Mutating an antibody Fv against a DUF2845 domain-containing protein

The target is a DUF2845 domain-containing protein from Thiorhodovibrio: MNRHRRFMGAGTRLLLLVALWLGFTSGAWALRCGNHLVAEKDPSQKLVRYCGQPASVERLEDRRAVQAFDRQVGGYVTTFESIPYEIWTYNFGPQRFMMRITVREGLITRIESAGYGY

The starting Fv, with its heavy chain (HC) and light chain (LC) each numbered sequentially: VH: QVQLQESGPGLVKPSETLSVTCTVSGGSISSIRYRWGWIRQPPGKGLEWIGSIIYKGDTYYNPSLKSRVTISVDTSKNQFSLKLSSVTAADTAVYYCARDDADPDFVPFTGDDDENNHWGQGTLVTVSS VL: DIQMTQSPSTLSASVGDSVTITCRASQSISSYLAWYQQKPGKAPKLLIYKASSLESGVPSRFSGSGSGTEFTLTISSLQPDDFATYYCQQYYNLLSTFGQGTKLEIK

Backbone model:
């Protein structure tokens, strides 16, 4: 995969900075389970301990470009490695948001609402 | 800091559609944190919840009014609106808009965790021929 | 649907009295209850949220308590300004509901 920044002009950098800034103004969110808050960068074990088992777990992969030495080329070439991650979905009933929680290498990396549960 | 202001027609004829708009200032209607609601009060009577809407457009209505109610959002004007169809004299009331938490357990990690309930001042709508 | 039953419907008291208004939910609402004060011709004013948390600018003579299905609003040392109608509201579920109201009248 040829990885280049298709938005890396001066206007592209400005738009990326504005988008990141607006993402921060949407705030970091936490999930309250009983008397405990669960947030990004927490271990996923904290979810299980305080919030219980998720309603579903989806196992996914990202592709990551890596450099590897190729003897026939006599230099480094780009190859791809699969990096697993999971989406944990919680349903806390119709009065609370369903939560989609991204878990990478045992850590919570994102908490998103997915509308009211059932 | 946040302010909600209702604007409505004052007078609506029976069988027509009542329409009231809430303008939000000092805060964004596009936040997923909040839900936006309508409440009414007939003269001399108690408060009746009509319905609410969240940023993504999901709506929740009082079952007794559900067949006649539509709540919508205009994010470009930072407004949300109530339409109540087929009105009768029983729909004469002061109409209030309000803001409330969408999920009290989905909170800002580094922000204020307090209740953030706000009401407009209300607008009277009279249904009369 | 969660029904909120408020009692009493009317309460007579004198300046300086302490009074208690009760709100009962038809099922548990945890602590997701608010209390409002309303004077004639005015919008309702939030007094208490989360059953017991005092809204900013509300006098400390107002207090709320309760959890689950039974809640109380207590007004200690009544002032003339406190004679009004009081409503409870549950906001536990998506179909929010109000109590019928309690009119607090001067004796």
């Amino acid at each position: 995969m040829n990885r280049h920044r298709r938005f890396m002009g001066a206007g592209t950098r400005l738009l990326l900075l504005v988008a990141l800034w607006l993402g921060f103004t949407s705030g970091a969110w936490a999930l309250r389970c009983g008397n405990h808050l669960v947030a990004e960068k927490d271990p996923s074990q904290k979810l299980v301990r305080y919030c219980g088992q998720p309603a579903s777990v989806e196992r996914l992969e990202d592709r990551r470009a890596v450099q590897a030495f190729d003897r026939q080329v006599g230099g480094y070439v780009t190859t791809f490695e699969s990096i697993p991650y999971e989406i944990w979905t919680y349903n806390f009933g119709p009065q609370r948001f369903m939560m989609r929680i991204t878990v990478r290498e045992g850590l919570i990396t994102r908490i998103e609402s997915a509308g009211y549960g059932y | 800091q946040v302010q909600l202001q209702e604007s409505g027609p004052g007078l609506v004829k029976p069988s027509e559609t009542l329409s009231v708009t809430c303008t939000v200032s000092g805060g964004s209607i596009s936040s997923i944190r909040y839900r936006w609601g309508w409440i009414r009060q007939p003269p001399g009577k108690g408060l009746e919840w009509i319905g609410s809407i969240i940023y993504k457009g999901d709506t929740y209505y009082n079952p007794s009014l559900k067949s006649r109610v539509t709540i919508s959002v205009d994010t470009s004007k930072n407004q949300f609106s109530l339409k109540l169809s087929s009105v009768t004299a029983a729909d004469t009331a002061v109409y209030y808009c309000a803001r409330d938490d969408a999920d009290p357990d989905f909170v800002p990690f580094t922000g204020d965790d307090d209740e953030n309930n706000h009401w407009g001042q209300g607008t009277l709508v009279t249904v009369s021929s | 649907d969660i029904q909120m039953t408020q009692s009493p419907s009317t309460l007579s008291a004198s300046v300086g009295d302490s009074v208690t208004i009760t709100c009962r939910a038809s099922q548990s609402i945890s602590s997701y209850l608010a209390w409002y004060q309303q004077k004639p011709g005015k919008a309702p004013k939030l007094l208490i949220y989360k059953a017991s948390s005092l809204e900013s600018g509300v006098p400390s003579r107002f207090s709320g308590s309760g959890s689950g299905t039974e809640f109380t609003l207590t007004i200690s040392s009544l002032q003339p300004d406190d004679f009004a109608t009081y409503y409870c509201q549950q906001y536990y579920n998506l179909l929010s509901t109000f109590g019928q109201g309690t009119k607090l009248e001067i004796k």

All structures and outcomes here are computed predictions, plausible but untested by experiment.

What happens with HC K56Y, in CDR-H2?

Result: The variant scores far below the parent, which is the starting design. The lysine only grazes target S113, and with tyrosine there the complex cannot be placed reliably. So slight a contact does not explain a loss this large.

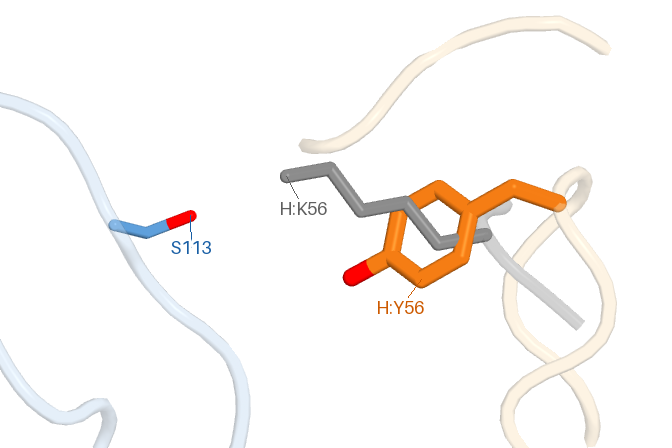
HC K56Y overlaid on the parent's pose near target S113, with the old side chain gray, the new one orange and target residues blue. Throughout, dashed lines are the polar contacts of just the one model drawn; the text follows the consensus of the predictions, so the two can differ.

How do HC F106V and HC V107E fare together in CDR-H3?

Result: The pair scores far below the parent. HC F106 lies against target W29, F97 and M99, a hydrophobic patch on the strands, while HC V107 pairs its backbone with target A30. The variant has no dependable binding mode. Valine may cover too little of the patch, and glutamate may suit the strand pairing poorly, but their effects cannot be separated.

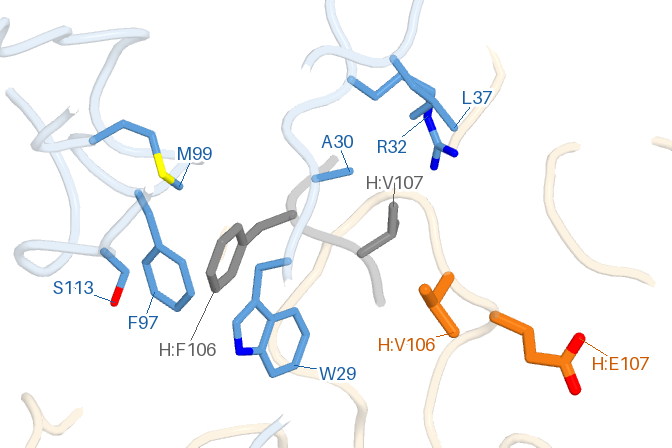
HC F106V and V107E overlaid on the parent's pose, with target W29, A30, F97 and M99.

What about HC I32V in CDR-H1 with HC P104Y in CDR-H3?

Result: This variant also scores far below the parent. HC I32 rests against target W29 and F97, and the backbone of HC P104 hydrogen-bonds to target R32. The mutations shorten a hydrophobic side chain and remove a ring that restrains the loop. The pose becomes uncertain, and either could be responsible.

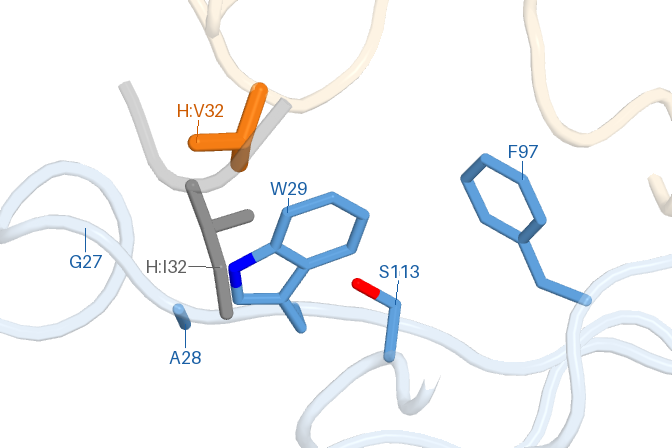
HC I32V near target W29, F97 and S113.

What does HC P104R do alone?

Result: It scores far below the parent. The proline's hydrogen bond to target R32 comes from its backbone, which arginine could in principle supply too, yet no reliable pose emerges. Proline may matter because it limits backbone rotation and holds CDR-H3 in shape.

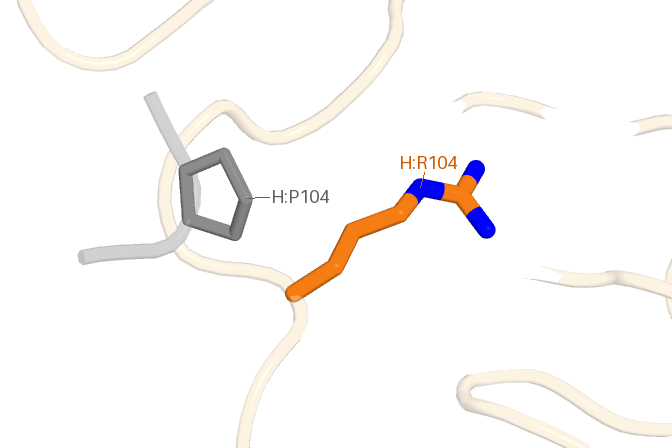
HC P104R overlaid on the parent's pose, with no target residue close enough to draw.

How does HC P108T in CDR-H3 combine with LC Y92V in CDR-L3?

Result: Together they score far below the parent. HC P108 sits against target W29, and LC Y92 brushes target Q95. The variant's placement is unresolved. Proline rings often pack well against tryptophan, so that loss is a plausible cause, though the LC mutation may contribute.

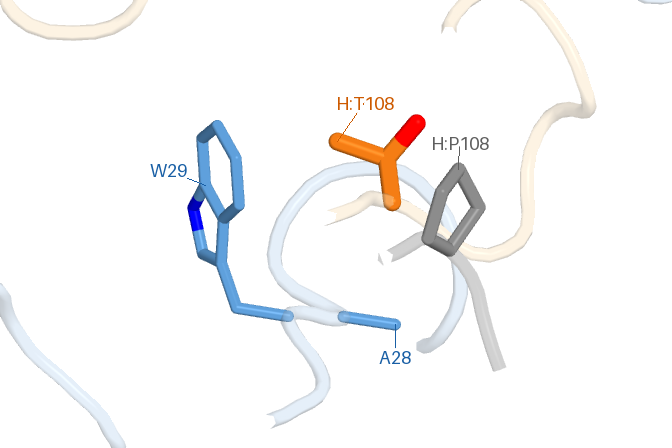
HC P108T beside target A28 and W29.

What is the effect of HC P104V?

Result: Valine scores far below the parent's proline. No trustworthy pose remains in which to look for the backbone hydrogen bond to target R32. Aromatic, charged and small hydrophobic replacements have all appeared in losing variants, which suggests that the loop depends on proline's geometry.

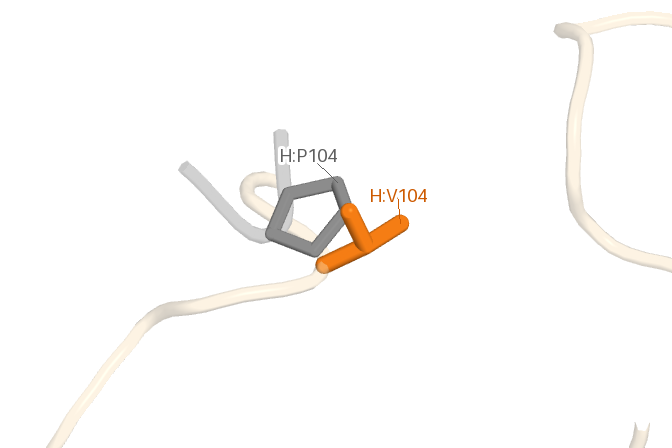
HC P104V overlaid on the parent's pose, with no target residue within drawing range.

What follows from HC F106R together with LC Y92S?

Result: The combination scores far below the parent, and its pose is unclear. Arginine puts a charge where phenylalanine meets target W29, F97 and M99, probably a poor match for that nonpolar surface. Serine replaces a tyrosine that only skims target Q95. Neither mutation is isolated here.

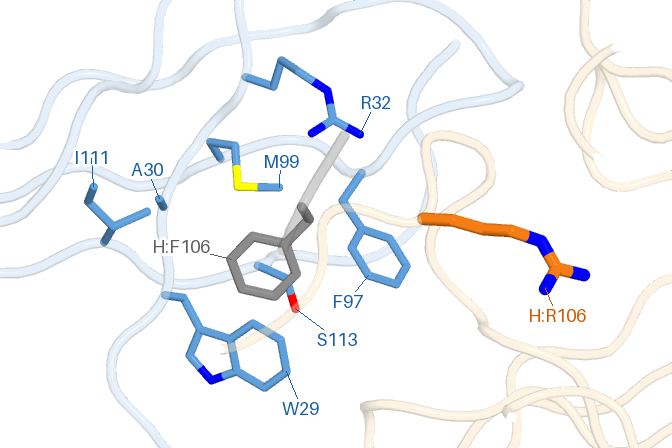
HC F106R overlaid on the parent's pose, among target W29, F97, M99 and I111.

How does HC R35E, in CDR-H1, compare?

Result: The charge reversal scores far below the parent. The arginine has only marginal contact with target Y116, yet glutamate leaves the complex without a convincing arrangement. The contacts do not account for this. One possibility is that the arginine helps organize the neighboring, acid-rich CDR-H3.

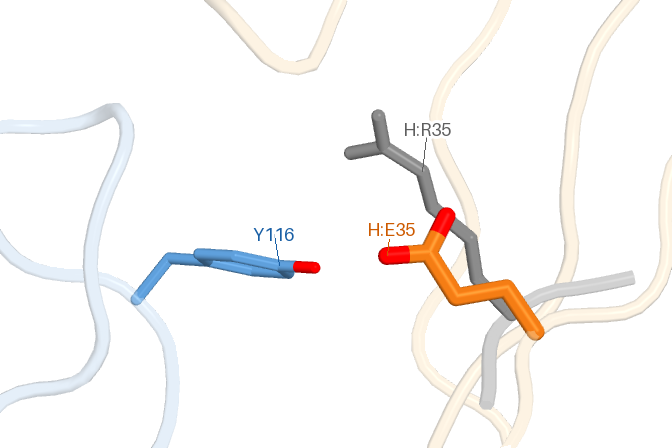
HC R35E overlaid on the parent's pose near target Y116.

What happens when CDR-H3 carries HC D105V?

Result: The variant scores far below the parent. The aspartate lies against target R32 and R96, forms salt bridges with both, and pairs its backbone with that of target R32. With valine, no pose is well supported. The likely reason is that an uncharged side chain cannot balance these arginines.

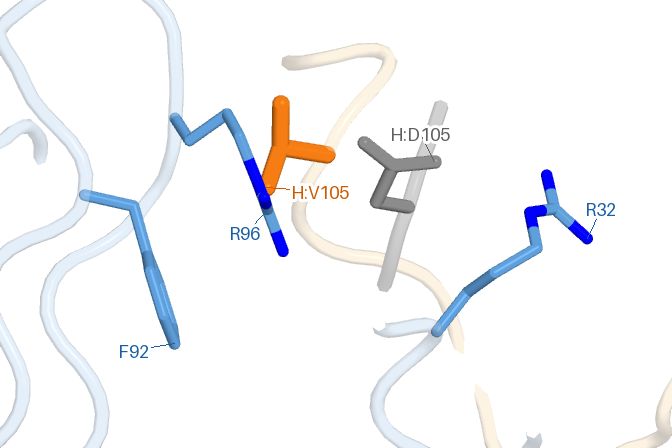
HC D105V overlaid on the parent's pose, with target R32, F92 and R96.

What does LC L94D do in CDR-L3?

Result: It too scores far below the parent. Leucine leans against Y116, in a target loop, whereas the aspartate variant cannot be positioned with confidence. Aspartate offers little nonpolar surface to an aromatic ring and is costly to shield from water, which may explain the drop.

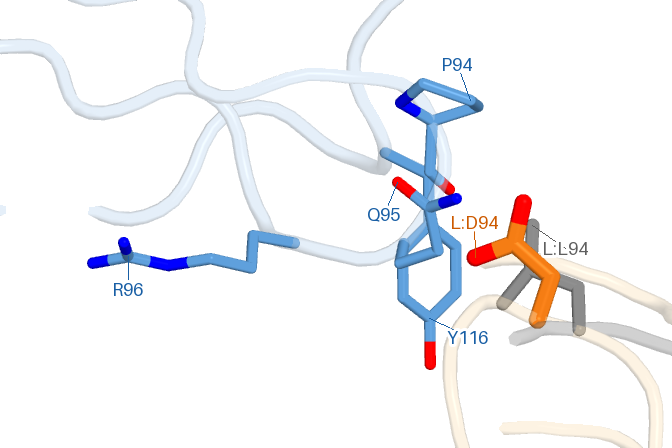
LC L94D overlaid on the parent's pose, near target Q95, R96 and Y116.

How does HC F106A fare alone?

Result: Alanine scores far below the parent and gives no settled pose. It removes the ring that meets target W29, F97 and M99, presumably leaving a gap. This single mutation shows that losing the phenylalanine is enough to upset the modelled complex.

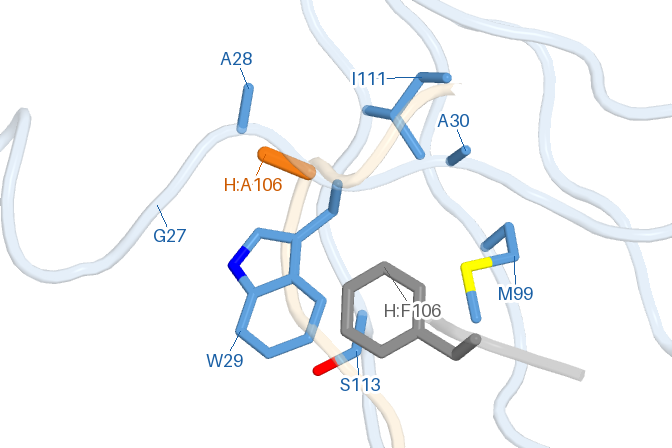
HC F106A overlaid on the parent's pose, facing target W29, M99 and I111.

And HC F106M?

Result: Methionine likewise scores far below the parent, again with an uncertain pose. It is large and hydrophobic, but flexible and without a ring. Taken with the valine, arginine and alanine variants, this suggests that the patch around target W29 and F97 favors a broad, flat aromatic surface.

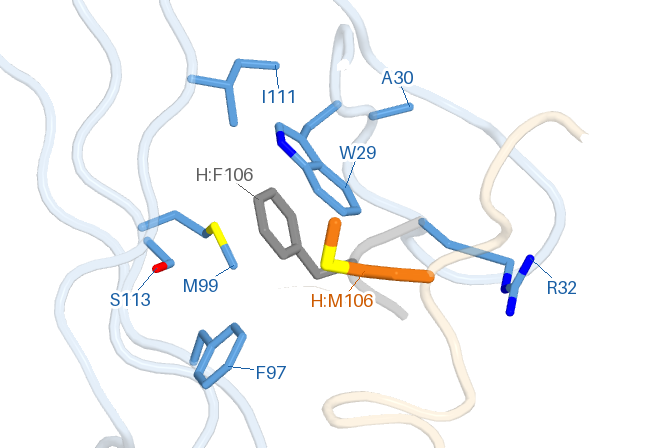
HC F106M overlaid on the parent's pose, with target W29, F97, M99 and I111.

What comes of HC F109K, further along CDR-H3?

Result: The variant scores far above the parent and becomes the new parent. Phenylalanine pairs its backbone with target A28 and touches target A28, A30 and A39. Lysine keeps the backbone bond and the contacts with target A28 and A39, while trading target A30 for W29.

The pose also shifts, so the gain may reflect a better overall fit. Lysine's slender hydrocarbon stem can lie against small loop residues while its charged tip stays in water. Target E40 is nearby, but no salt bridge to it is seen.

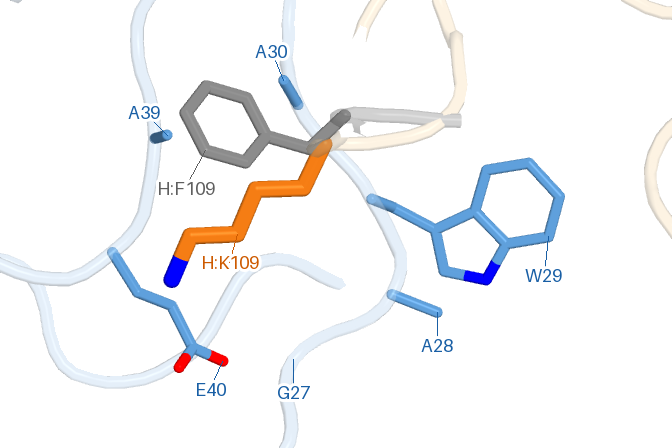
HC F109K with target A28, W29, A30, A39 and E40.

How do HC D101L and HC T110G, both in CDR-H3, perform together?

Result: The pair scores above the parent, and both mutations are carried forward. HC D101 has no consistent target contact, whereas leucine reaches target W29. HC position 110 makes no lasting contact as either threonine or glycine.

Elsewhere, HC Y34 gains contact with target W29, HC P104 with target R96, and HC F106 with target A30, while HC V107 loses its packing against target A30. Added nonpolar cover for the tryptophan is an attractive explanation, but glycine may also help the loop settle, so neither mutation can take sole credit.

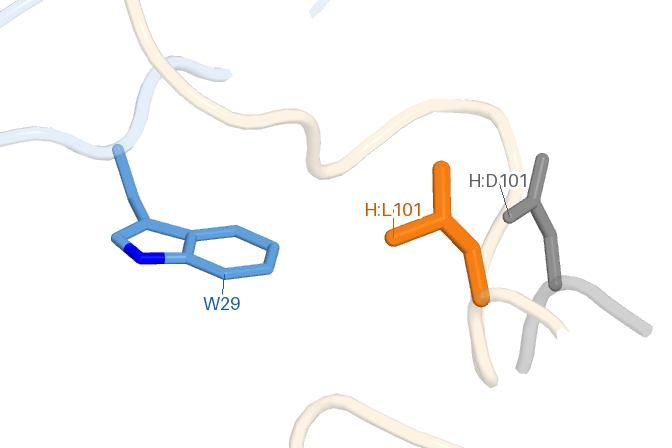
HC D101L beside target W29.

What is the effect of LC K50H, in CDR-L2?

Result: It scores about level with the parent and is not kept. Lysine holds a positive charge close to target R32, while the mostly neutral histidine rests against that arginine. Removing the like-charge pairing brings no clear gain, so any repulsion may be mild, perhaps offset by nearby acidic side chains.

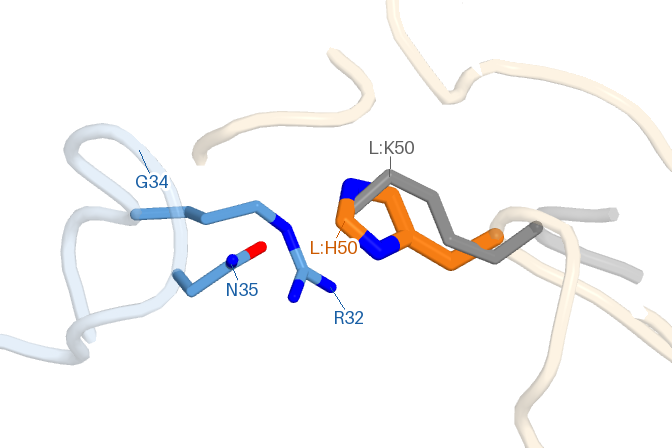
LC K50H near target R32, G34 and N35.

What does HC I32V do by itself in the current parent?

Result: The variant scores about the same as the parent, so isoleucine stays. Here HC I32 only grazes target F97, S113 and G115, and valine still brushes the first two. HC F106 picks up target S113, and HC V107 regains its packing against target A30.

This position now seems peripheral enough to tolerate a shorter side chain. That points toward HC P104Y as the cause of the earlier paired loss, although the parent and its pose have changed since then.

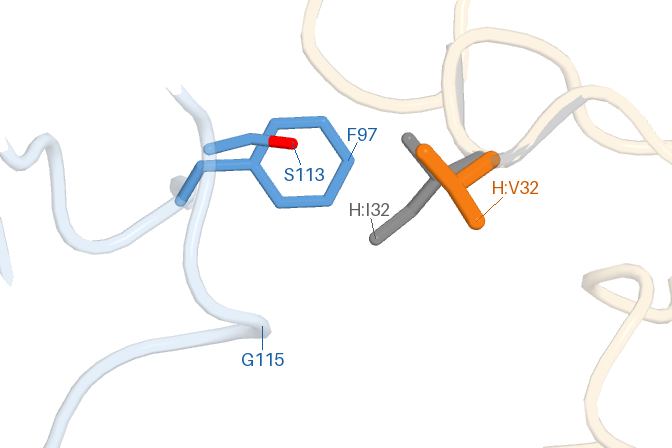
HC I32V with target F97, S113 and G115.

What happens with HC F106M and HC E115Q, both in CDR-H3?

Result: The pair scores far below the parent and is dropped. HC F106 spans target W29, A30, F97, M99 and I111, but methionine retains only target F97 and M99. HC E115 forms a salt bridge with target R32, while glutamine makes no persistent contact.

HC Y34 and HC L101 also lose target W29, and HC P104 loses target R96. New contacts from HC I32 to target F97 and from LC Y32 to target Q95, the latter including a hydrogen bond, do not compensate. The drop fits the earlier result for HC F106M alone, but the lost salt bridge may share the blame.

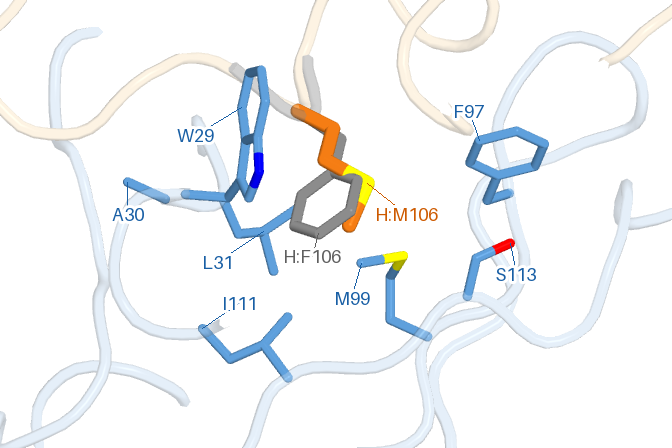
HC F106M among target W29, A30, F97, M99 and I111.

The best design overall carries HC D101L, HC F109K and HC T110G. It scores far above the starting design, and its interface is predicted with confidence.

Its sequence is: VH: QVQLQESGPGLVKPSETLSVTCTVSGGSISSIRYRWGWIRQPPGKGLEWIGSIIYKGDTYYNPSLKSRVTISVDTSKNQFSLKLSSVTAADTAVYYCARDLADPDFVPKGGDDDENNHWGQGTLVTVSS VL: DIQMTQSPSTLSASVGDSVTITCRASQSISSYLAWYQQKPGKAPKLLIYKASSLESGVPSRFSGSGSGTEFTLTISSLQPDDFATYYCQQYYNLLSTFGQGTKLEIK

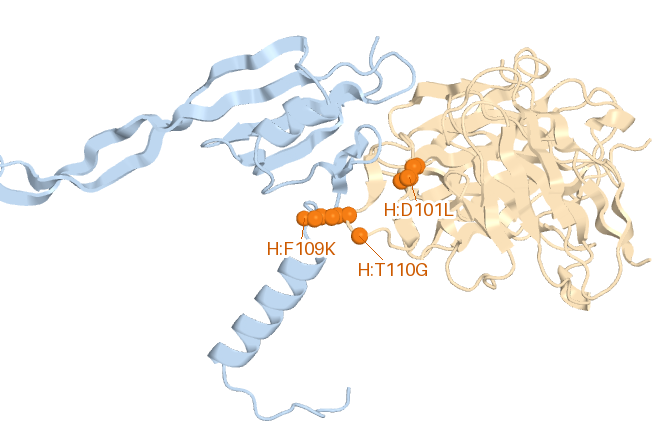
The whole final complex, with the target pale blue, the binder pale orange and the side chains that differ from the start as orange spheres.

What does this target want from a binder?

The predictions favor a CDR-H3 that pairs its backbone with the target and covers the adjoining hydrophobic patch. HC D105, V107 and K109 make backbone hydrogen bonds with target R32, A30 and A28, respectively. HC F106 supplies the aromatic ring at the center of the patch, and HC R33, Y34, L101 and P108 surround target W29. Lysine is preferred to phenylalanine at HC 109, and leucine at HC 101 is favored in combination with glycine at HC 110.

Beside the patch, the predictions favor acidic partners for the target's arginines. HC D105 bridges target R32 and R96, supported by HC D103 at target R96 and HC E115 at target R32. Proline at HC 104 probably holds this stretch in shape. Target Y116 takes nonpolar or aromatic neighbors, here LC L94, HC I54 and HC Y60.

The changes to avoid are smaller, flexible or charged replacements for HC F106, loss of the proline at HC 104, a hydrophobic residue in place of HC D105, and an acid at LC 94. HC R35 and HC K56 are also best retained, since the mutations tried there score far below the parent despite these residues' faint target contacts. Valine at HC 32 and histidine at LC 50 appear tolerated in the final design, with no predicted advantage.